Replacements in a minibinder against a nuclear transport factor 2 family protein

The binder covers a surface of a Streptomyces prunicolor nuclear transport factor 2 family protein where strands, helices and loops meet, mixing charged, polar and hydrophobic side chains. All structures and binding outcomes here come from computational prediction, and none has been measured.

Target sequence: MNSPRTTSPATVPTTADRLDLITVCSRLGHHVDFREWDRLPALFAPSVLVRHTGSDTRGEPVPTPRDAVVAQWREARERVLATHHLVTNHLVSVTGDTATATAMFQSTHVVPGESGPRRLARGGRYVYGFARTATGWQITAITIEVLWDDRTLA

Starting minibinder, 89 residues: MSEEEAREVLRRMLERHKELVRELRENKGNKKVLRRVLRELGKLAKTAKELSKYPVTPDYDEDAPFISFKGLMLKAMQYMYRAKKLIAQ

Co-folded model of the target and the binder:
Amino acid sequence: MNSPRTTSPATVPTTADRLDLITVCSRLGHHVDFREWDRLPALFAPSVLVRHTGSDTRGEPVPTPRDAVVAQWREARERVLATHHLVTNHLVSVTGDTATATAMFQSTHVVPGESGPRRLARGGRYVYGFARTATGWQITAITIEVLWDDRTLA
Amino acid sequence: MSEEEAREVLRRMLERHKELVRELRENKGNKKVLRRVLRELGKLAKTAKELSKYPVTPDYDEDAPFISFKGLMLKAMQYMYRAKKLIAQ
Repeated sequence: MNSPRTTSPATVPTTADRLDLITVCSRLGHHVDFREWDRLPALFAPSVLVRHTGSDTRGEPVPTPRDAVVAQWREARERVLATHHLVTNHLVSVTGDTATATAMFQSTHVVPGESGPRRLARGGRYVYGFARTATGWQITAITIEVLWDDRTLA
Repeated sequence: MSEEEAREVLRRMLERHKELVRELRENKGNKKVLRRVLRELGKLAKTAKELSKYPVTPDYDEDAPFISFKGLMLKAMQYMYRAKKLIAQ
């Protein structure tokens, strides 16, 4: 019996896979911060498992159509004057045609306030799932884990 | 309707949404309950759509920052999708 030809070690991605996966993570933040909403759907699989651990403490992953993910993120920022995401410390693992990554984030939201615009920051971790497709890696899952938030420290 | 009144309505609708989500989680195998939850989420989404003309900046809330009537409509629709998937199993 022939062994599968995709026998690269599951935990050691190729340089190309690592670069491609980190690029998808970077494009996500870039498109959100510059409100390039028309470019976001291409980063996602048709259905995405979305999980937030913040205000939905211990929330379950929720299957969500990719256009709904984009609509929700766009709406959440309709009244936000600006966002800025710094995403670093990527750890990537590839198993055949699936992959995972984690990254640390710090994000800033500039919001309206009675005395003028306010900056609110939070930090935490993104946990991503991916599938390889004919057009590249697409996000199949994203978990947002908030570790700290200026609004809760005040 | 004033912004303060709209914010209070939004808060009550968010509480209702959380109750429906809890019922969904606790009754994943009960299609009768899931169909009721689906209908109630649909009503909630419709009302939130109608009220989306009232721009509301929510007060700070650890559980629901930056949500609006349109945001609530979108969340309700997300859980309607989940309920439909569970009913189809």

Each design is built on the best one so far, called the reference, and compared with it. Replacements are always in the binder.

P58V changes a loop proline in the starting design, which cannot be placed reliably on the target. The design ranks far better and becomes the reference. Val58 makes no consistent target contact, so the benefit may be indirect: removing the proline ring could free the loop to take a more suitable shape.

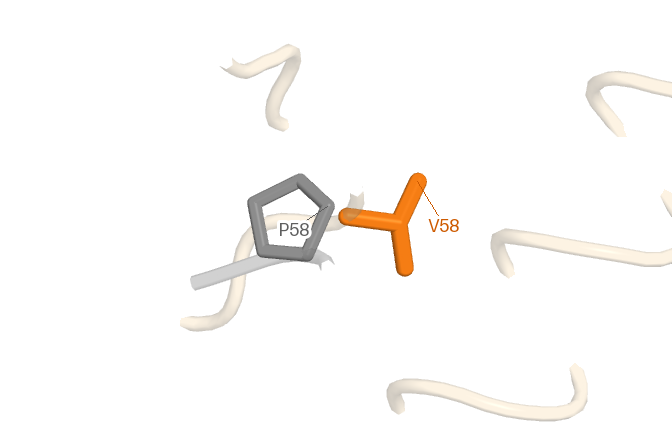
P58V, with the old side chain gray and the new one orange; target residues, blue in close-ups, are too distant to appear here. Throughout, dashed lines are the polar contacts of just the one model drawn; the discussion ignores those that don't recur across predictions.

P65E replaces a loop proline that rests against target His109 and Leu120 and makes a backbone hydrogen bond to Arg151. It is predicted to weaken binding. Glu65 gains a hydrogen bond to target His109 and a salt bridge with Arg122 but leaves Leu120, and binder Asp63 loses its backbone bond to target Arg77. The polar gains probably cannot repay the loss of proline's rigidity and packing.

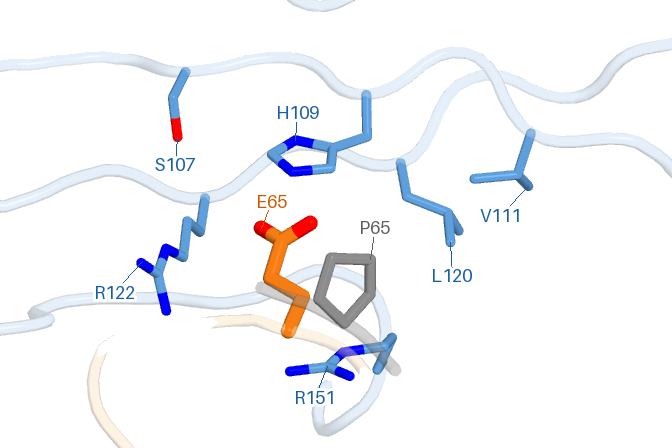
P65E beside target His109, Leu120, Arg122 and Arg151.

L74N alters a leucine in the binder's third helix that lies against target Ala71, Gln72 and Glu75. The design ranks far worse, and its placement becomes uncertain. A polar asparagine is probably a poor cover for this stretch of target helix.

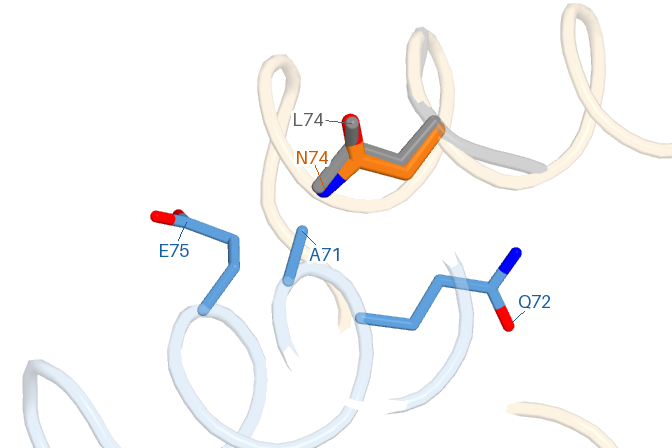
L74N laid onto the reference pose, with target Ala71, Gln72 and Glu75.

F66Y adds a hydroxyl to a loop phenylalanine touching target Val111 and Leu120. Predicted binding is about the same, and the reference stays. Tyr66 keeps target Val111 and exchanges Leu120 for a hydrogen bond to Arg118, apparently an even trade.

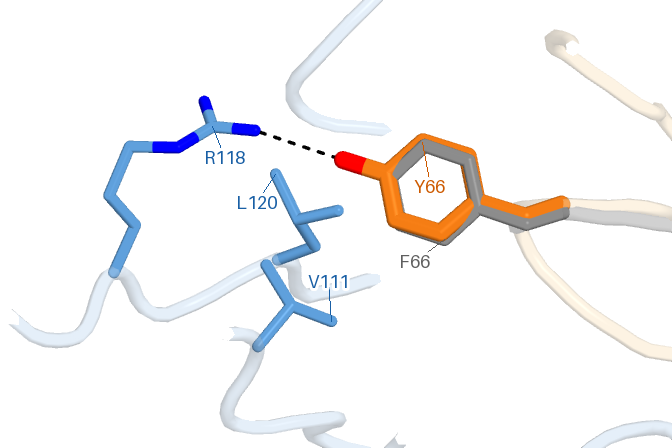
F66Y with target Val111, Arg118 and Leu120.

E62K+A64L changes two loop residues: Glu62 touches target His52 and makes a backbone hydrogen bond to Arg122, while Ala64 meets target Ala76. The pair is predicted to destabilize the complex greatly. Lys62 shifts to target Ser55 and Asp149, Leu64 finds no steady partner, and nearby backbone bonds to target Arg77 and Arg151 disappear. The loop seems displaced, though neither replacement can be blamed alone.

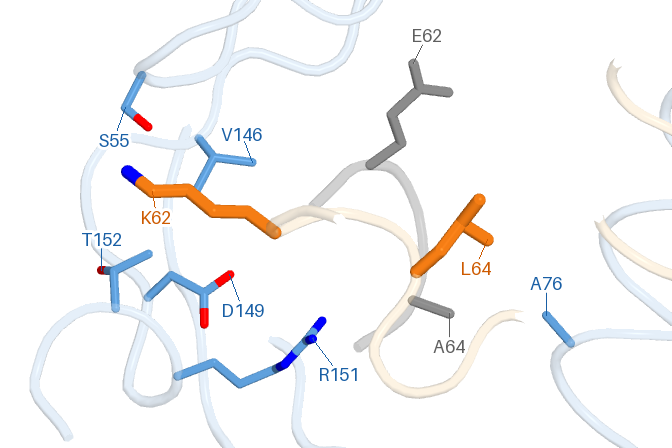
E62K+A64L, with the old binder laid onto the new pose, near target Ser55, Ala76, Asp149 and Arg151.

R25F replaces a first-helix arginine that grazes target Thr57, Arg58 and Glu60. It is expected to reduce affinity. Phe25 settles against target Thr57 and Glu60, but binder Tyr81 and Arg82 lose target Pro65 and Pro63, respectively. Accommodating the ring may tilt the third helix away.

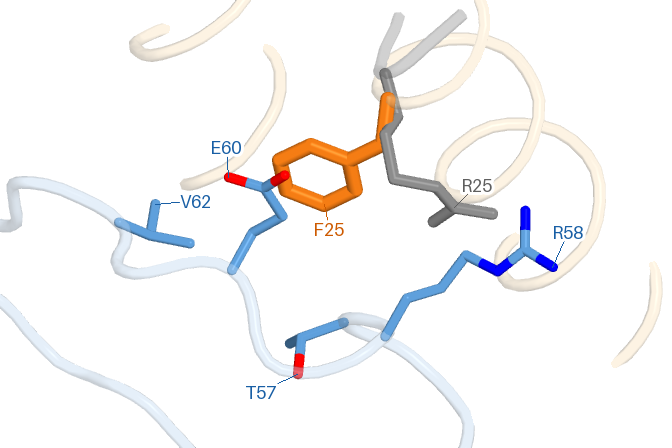
R25F near target Thr57, Arg58, Glu60 and Val62.

Y60H+S68K alters loop residues Tyr60, whose backbone bonds to target Arg151, and Ser68, which hydrogen-bonds to target Glu75. This design ranks far worse, and no reliable binding arrangement emerges. Either replacement could disturb the loop, and their effects cannot be separated.

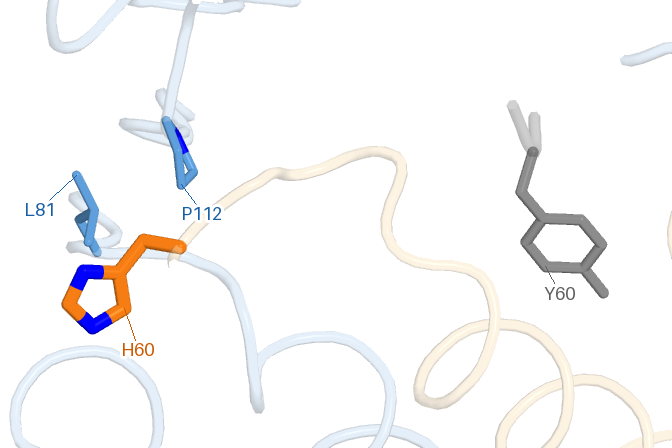
Y60H laid onto the reference pose, with target Leu81 and Pro112.

D61E lengthens a loop aspartate that touches target Ser55 and sits near the similarly charged Asp56. The ranking hardly moves, so the reference stands. Glu61 makes a backbone hydrogen bond to target Arg122, while binder Phe66 loses target Leu120; the gains and losses may cancel.

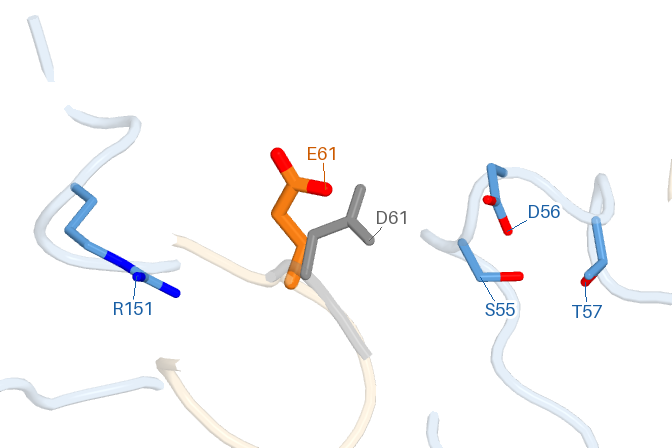
D61E with target Ser55, Asp56, Thr57 and Arg151.

D61N+D63Y replaces the same aspartate beside target Ser55, along with binder Asp63, which rests on target His52 and Trp73 and makes a backbone bond to Arg77. Expected affinity is essentially unchanged, and neither is kept. Asn61 makes a backbone bond to target Arg151. Tyr63 retains target His52, reaches Ile144 and Val146, and bonds to the backbone of Thr53 and Gly54, perhaps just compensating for leaving Trp73 and Arg77.

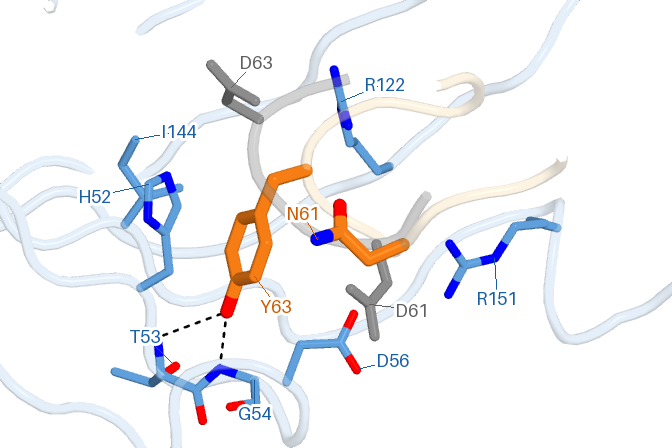
D61N+D63Y among target His52, Thr53, Gly54, Ile144 and Arg151.

D61E+K85I revisits the aspartate near target Ser55 and also changes a third-helix lysine lacking any lasting target contact. The pair is predicted to strengthen binding, and both enter the reference. Glu61 hydrogen-bonds to target Ser55 and, through its backbone, Arg122, while Ile85 lies against target Pro63. Since D61E alone is neutral, the gain likely comes from isoleucine meeting the nonpolar proline ring.

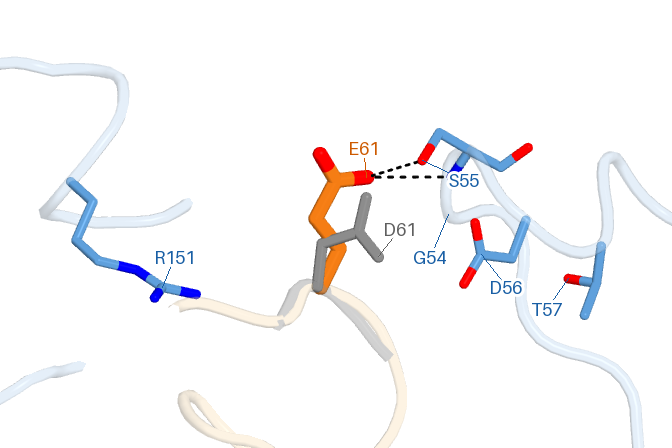
D61E near target Gly54, Ser55, Asp56, Thr57 and Arg151.

T57Y+Y81V enlarges a loop threonine that brushes target Arg79 and shrinks a third-helix tyrosine lying across target Pro63, Thr64 and Pro65. Together they are predicted to impair binding severely. Tyr57 hydrogen-bonds to target Glu75 and leans on Arg79, but Val81 only just reaches Pro63, and binder Leu74 loses part of its hold on the target helix. Losing the broad ring at 81 is a plausible cause, though Tyr57 may contribute.

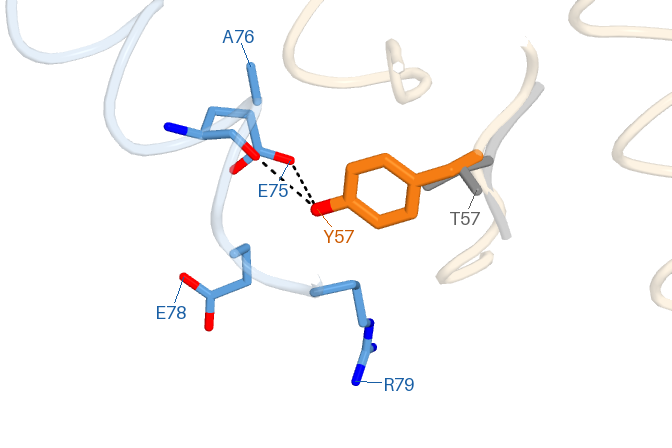
T57Y with target Glu75, Ala76, Glu78 and Arg79.

E62Q removes the charge from the loop glutamate that meets target His52 and Arg122. It ranks level with the reference and is set aside. Gln62 preserves both the packing and the backbone bond, suggesting that negative charge is dispensable here.

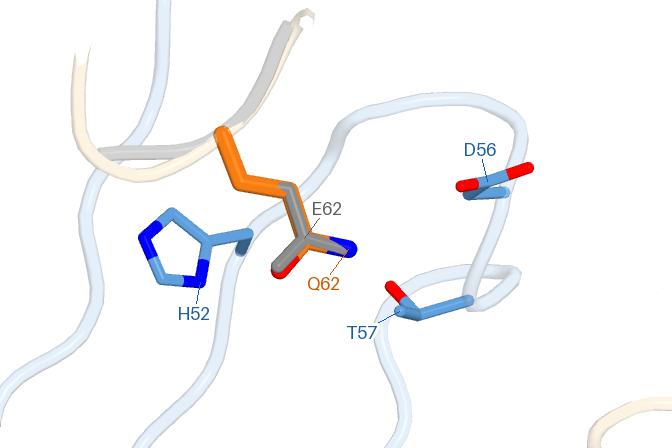
E62Q beside target His52, Asp56 and Thr57.

E61H+A64S changes the glutamate bonded to target Ser55 and Arg122 and the alanine against target Ala76. The complex is predicted to be about as stable, leaving the reference in place. His61 moves onto target Arg151, while Ser64 stays against Ala76 and bonds to its backbone. Serine seems small enough to fit, and contacts lost elsewhere may offset its new bond.

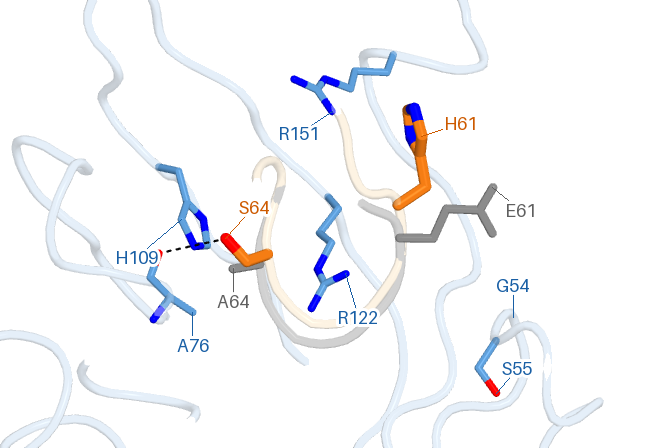
E61H+A64S with target Ser55, Ala76, Arg122 and Arg151.

R82Y replaces a third-helix arginine lying on target Val62 and Pro63. It is expected to enhance affinity and joins the reference. Tyr82 keeps both partners and adds packing and a hydrogen bond with target Glu60. Its ring probably suits the nonpolar strand surface while holding the hydroxyl within reach of the glutamate.

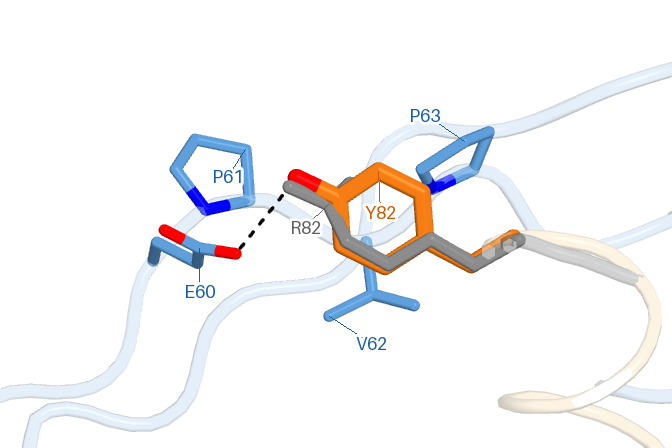
R82Y with target Glu60, Pro61, Val62 and Pro63.

K28R alters a loop lysine that forms a salt bridge with target Glu60. Predicted binding stays level, so lysine remains. Arg28 forms the same bridge, and either positive side chain appears to serve.

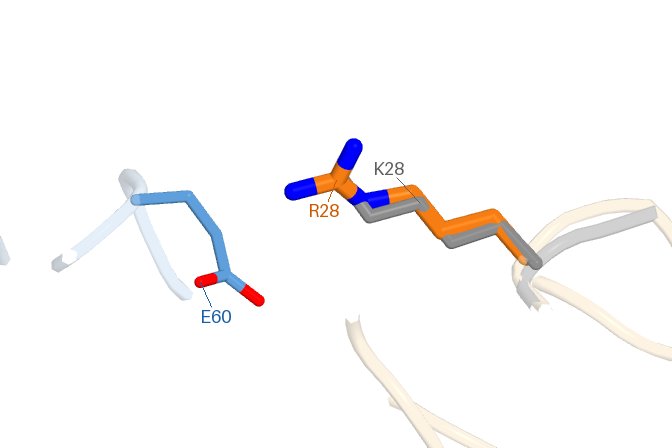
K28R beside target Glu60.

D59W puts a large ring in place of a loop aspartate in marginal contact with target Arg151. The design ranks about the same and is not carried forward. Trp59 rests on that arginine, but binder Asp63 and Lys75 lose packing against target Trp73 and Gln72, respectively, possibly cancelling any benefit.

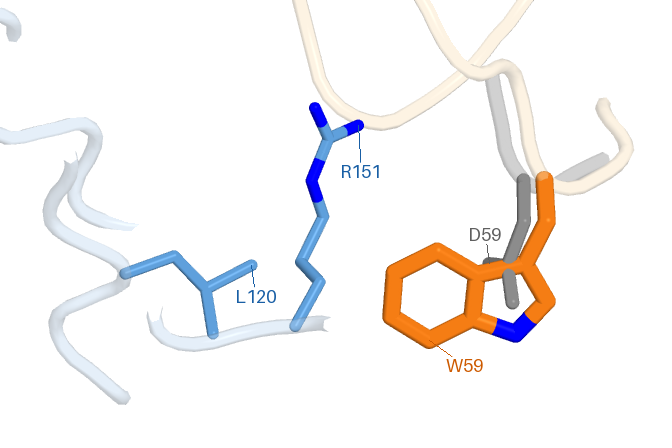
D59W near target Leu120 and Arg151.

Q78F changes a third-helix glutamine that touches target Val62 and Thr64 and hydrogen-bonds to Thr64 and Gln72. It is predicted to weaken binding sharply. Phe78 retains only the packing against target Thr64, and contacts along the binder's long loop also slip. The amide likely bridges the target's strand and helix in a way a nonpolar ring cannot.

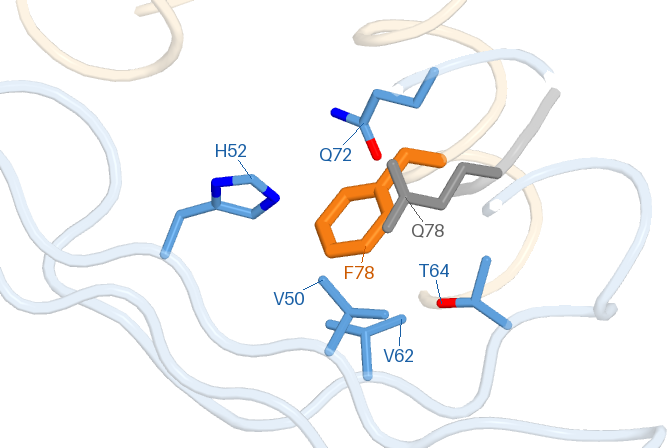
Q78F among target Val50, His52, Val62, Thr64 and Gln72.

E61R reverses the charge of the loop glutamate that sits near target Asp56 and makes a backbone bond to Arg122. Little changes in expected affinity, and the reference holds. Arg61 lies against target Arg151 despite their like charges, while binder Asp59 and Asp63 gain salt bridges with target Arg151 and Arg77. Lost backbone bonds from binder positions 60 and 61 may balance these gains.

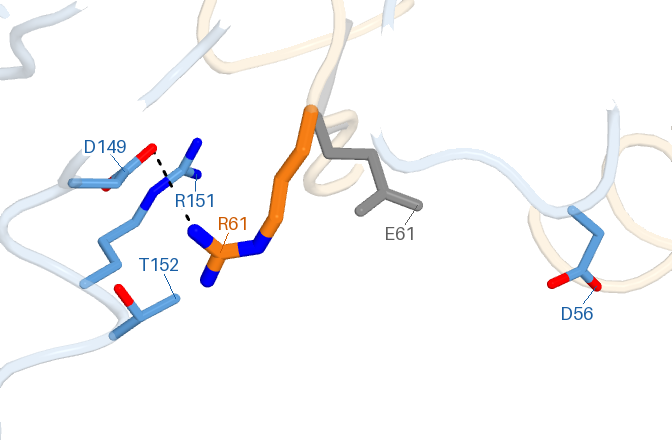
E61R with target Asp56, Asp149, Arg151 and Thr152.

The best design overall carries P58V+D61E+R82Y+K85I. It ranks far better than the start, and its interface is predicted with confidence.

Final sequence: MSEEEAREVLRRMLERHKELVRELRENKGNKKVLRRVLRELGKLAKTAKELSKYPVTVDYEEDAPFISFKGLMLKAMQYMYYAKILIAQ

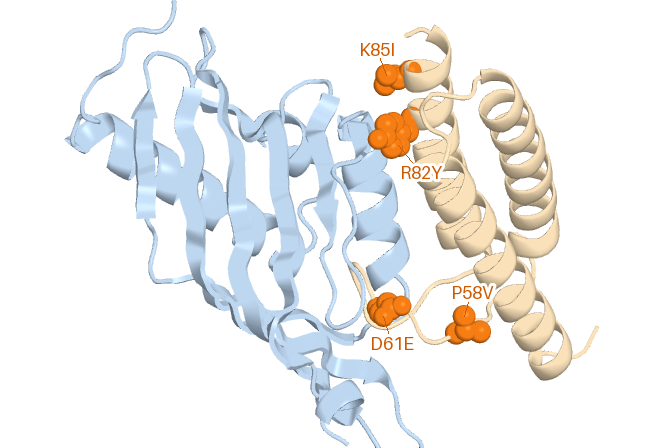
The whole final complex, with the target pale blue, the binder pale orange and side chains that differ from the start as orange spheres.

The predictions favor a binder that meets this target with a helix and a long loop. On the helix, they favor aromatic or hydrophobic side chains at 81, 82 and 85 over the target strand from Val62 to Pro65, a hydrogen-bonding glutamine at 78 between target Thr64 and Gln72, and leucine at 74 against the target helix. Nearby, lysine or arginine at binder position 28 pairs with target Glu60.

In the binder loop, shape seems to matter more than added side-chain contacts, with backbone bonds reaching target Arg77, Arg122 and Arg151. The predictions prefer valine to proline at 58 and proline to glutamate at 65, accept small residues at 64, and tolerate varied chemistry at 61. They argue against asparagine at 74 and phenylalanine at 25 or 78, and against E62K+A64L, Y60H+S68K and T57Y+Y81V as pairs, whose individual effects remain unresolved.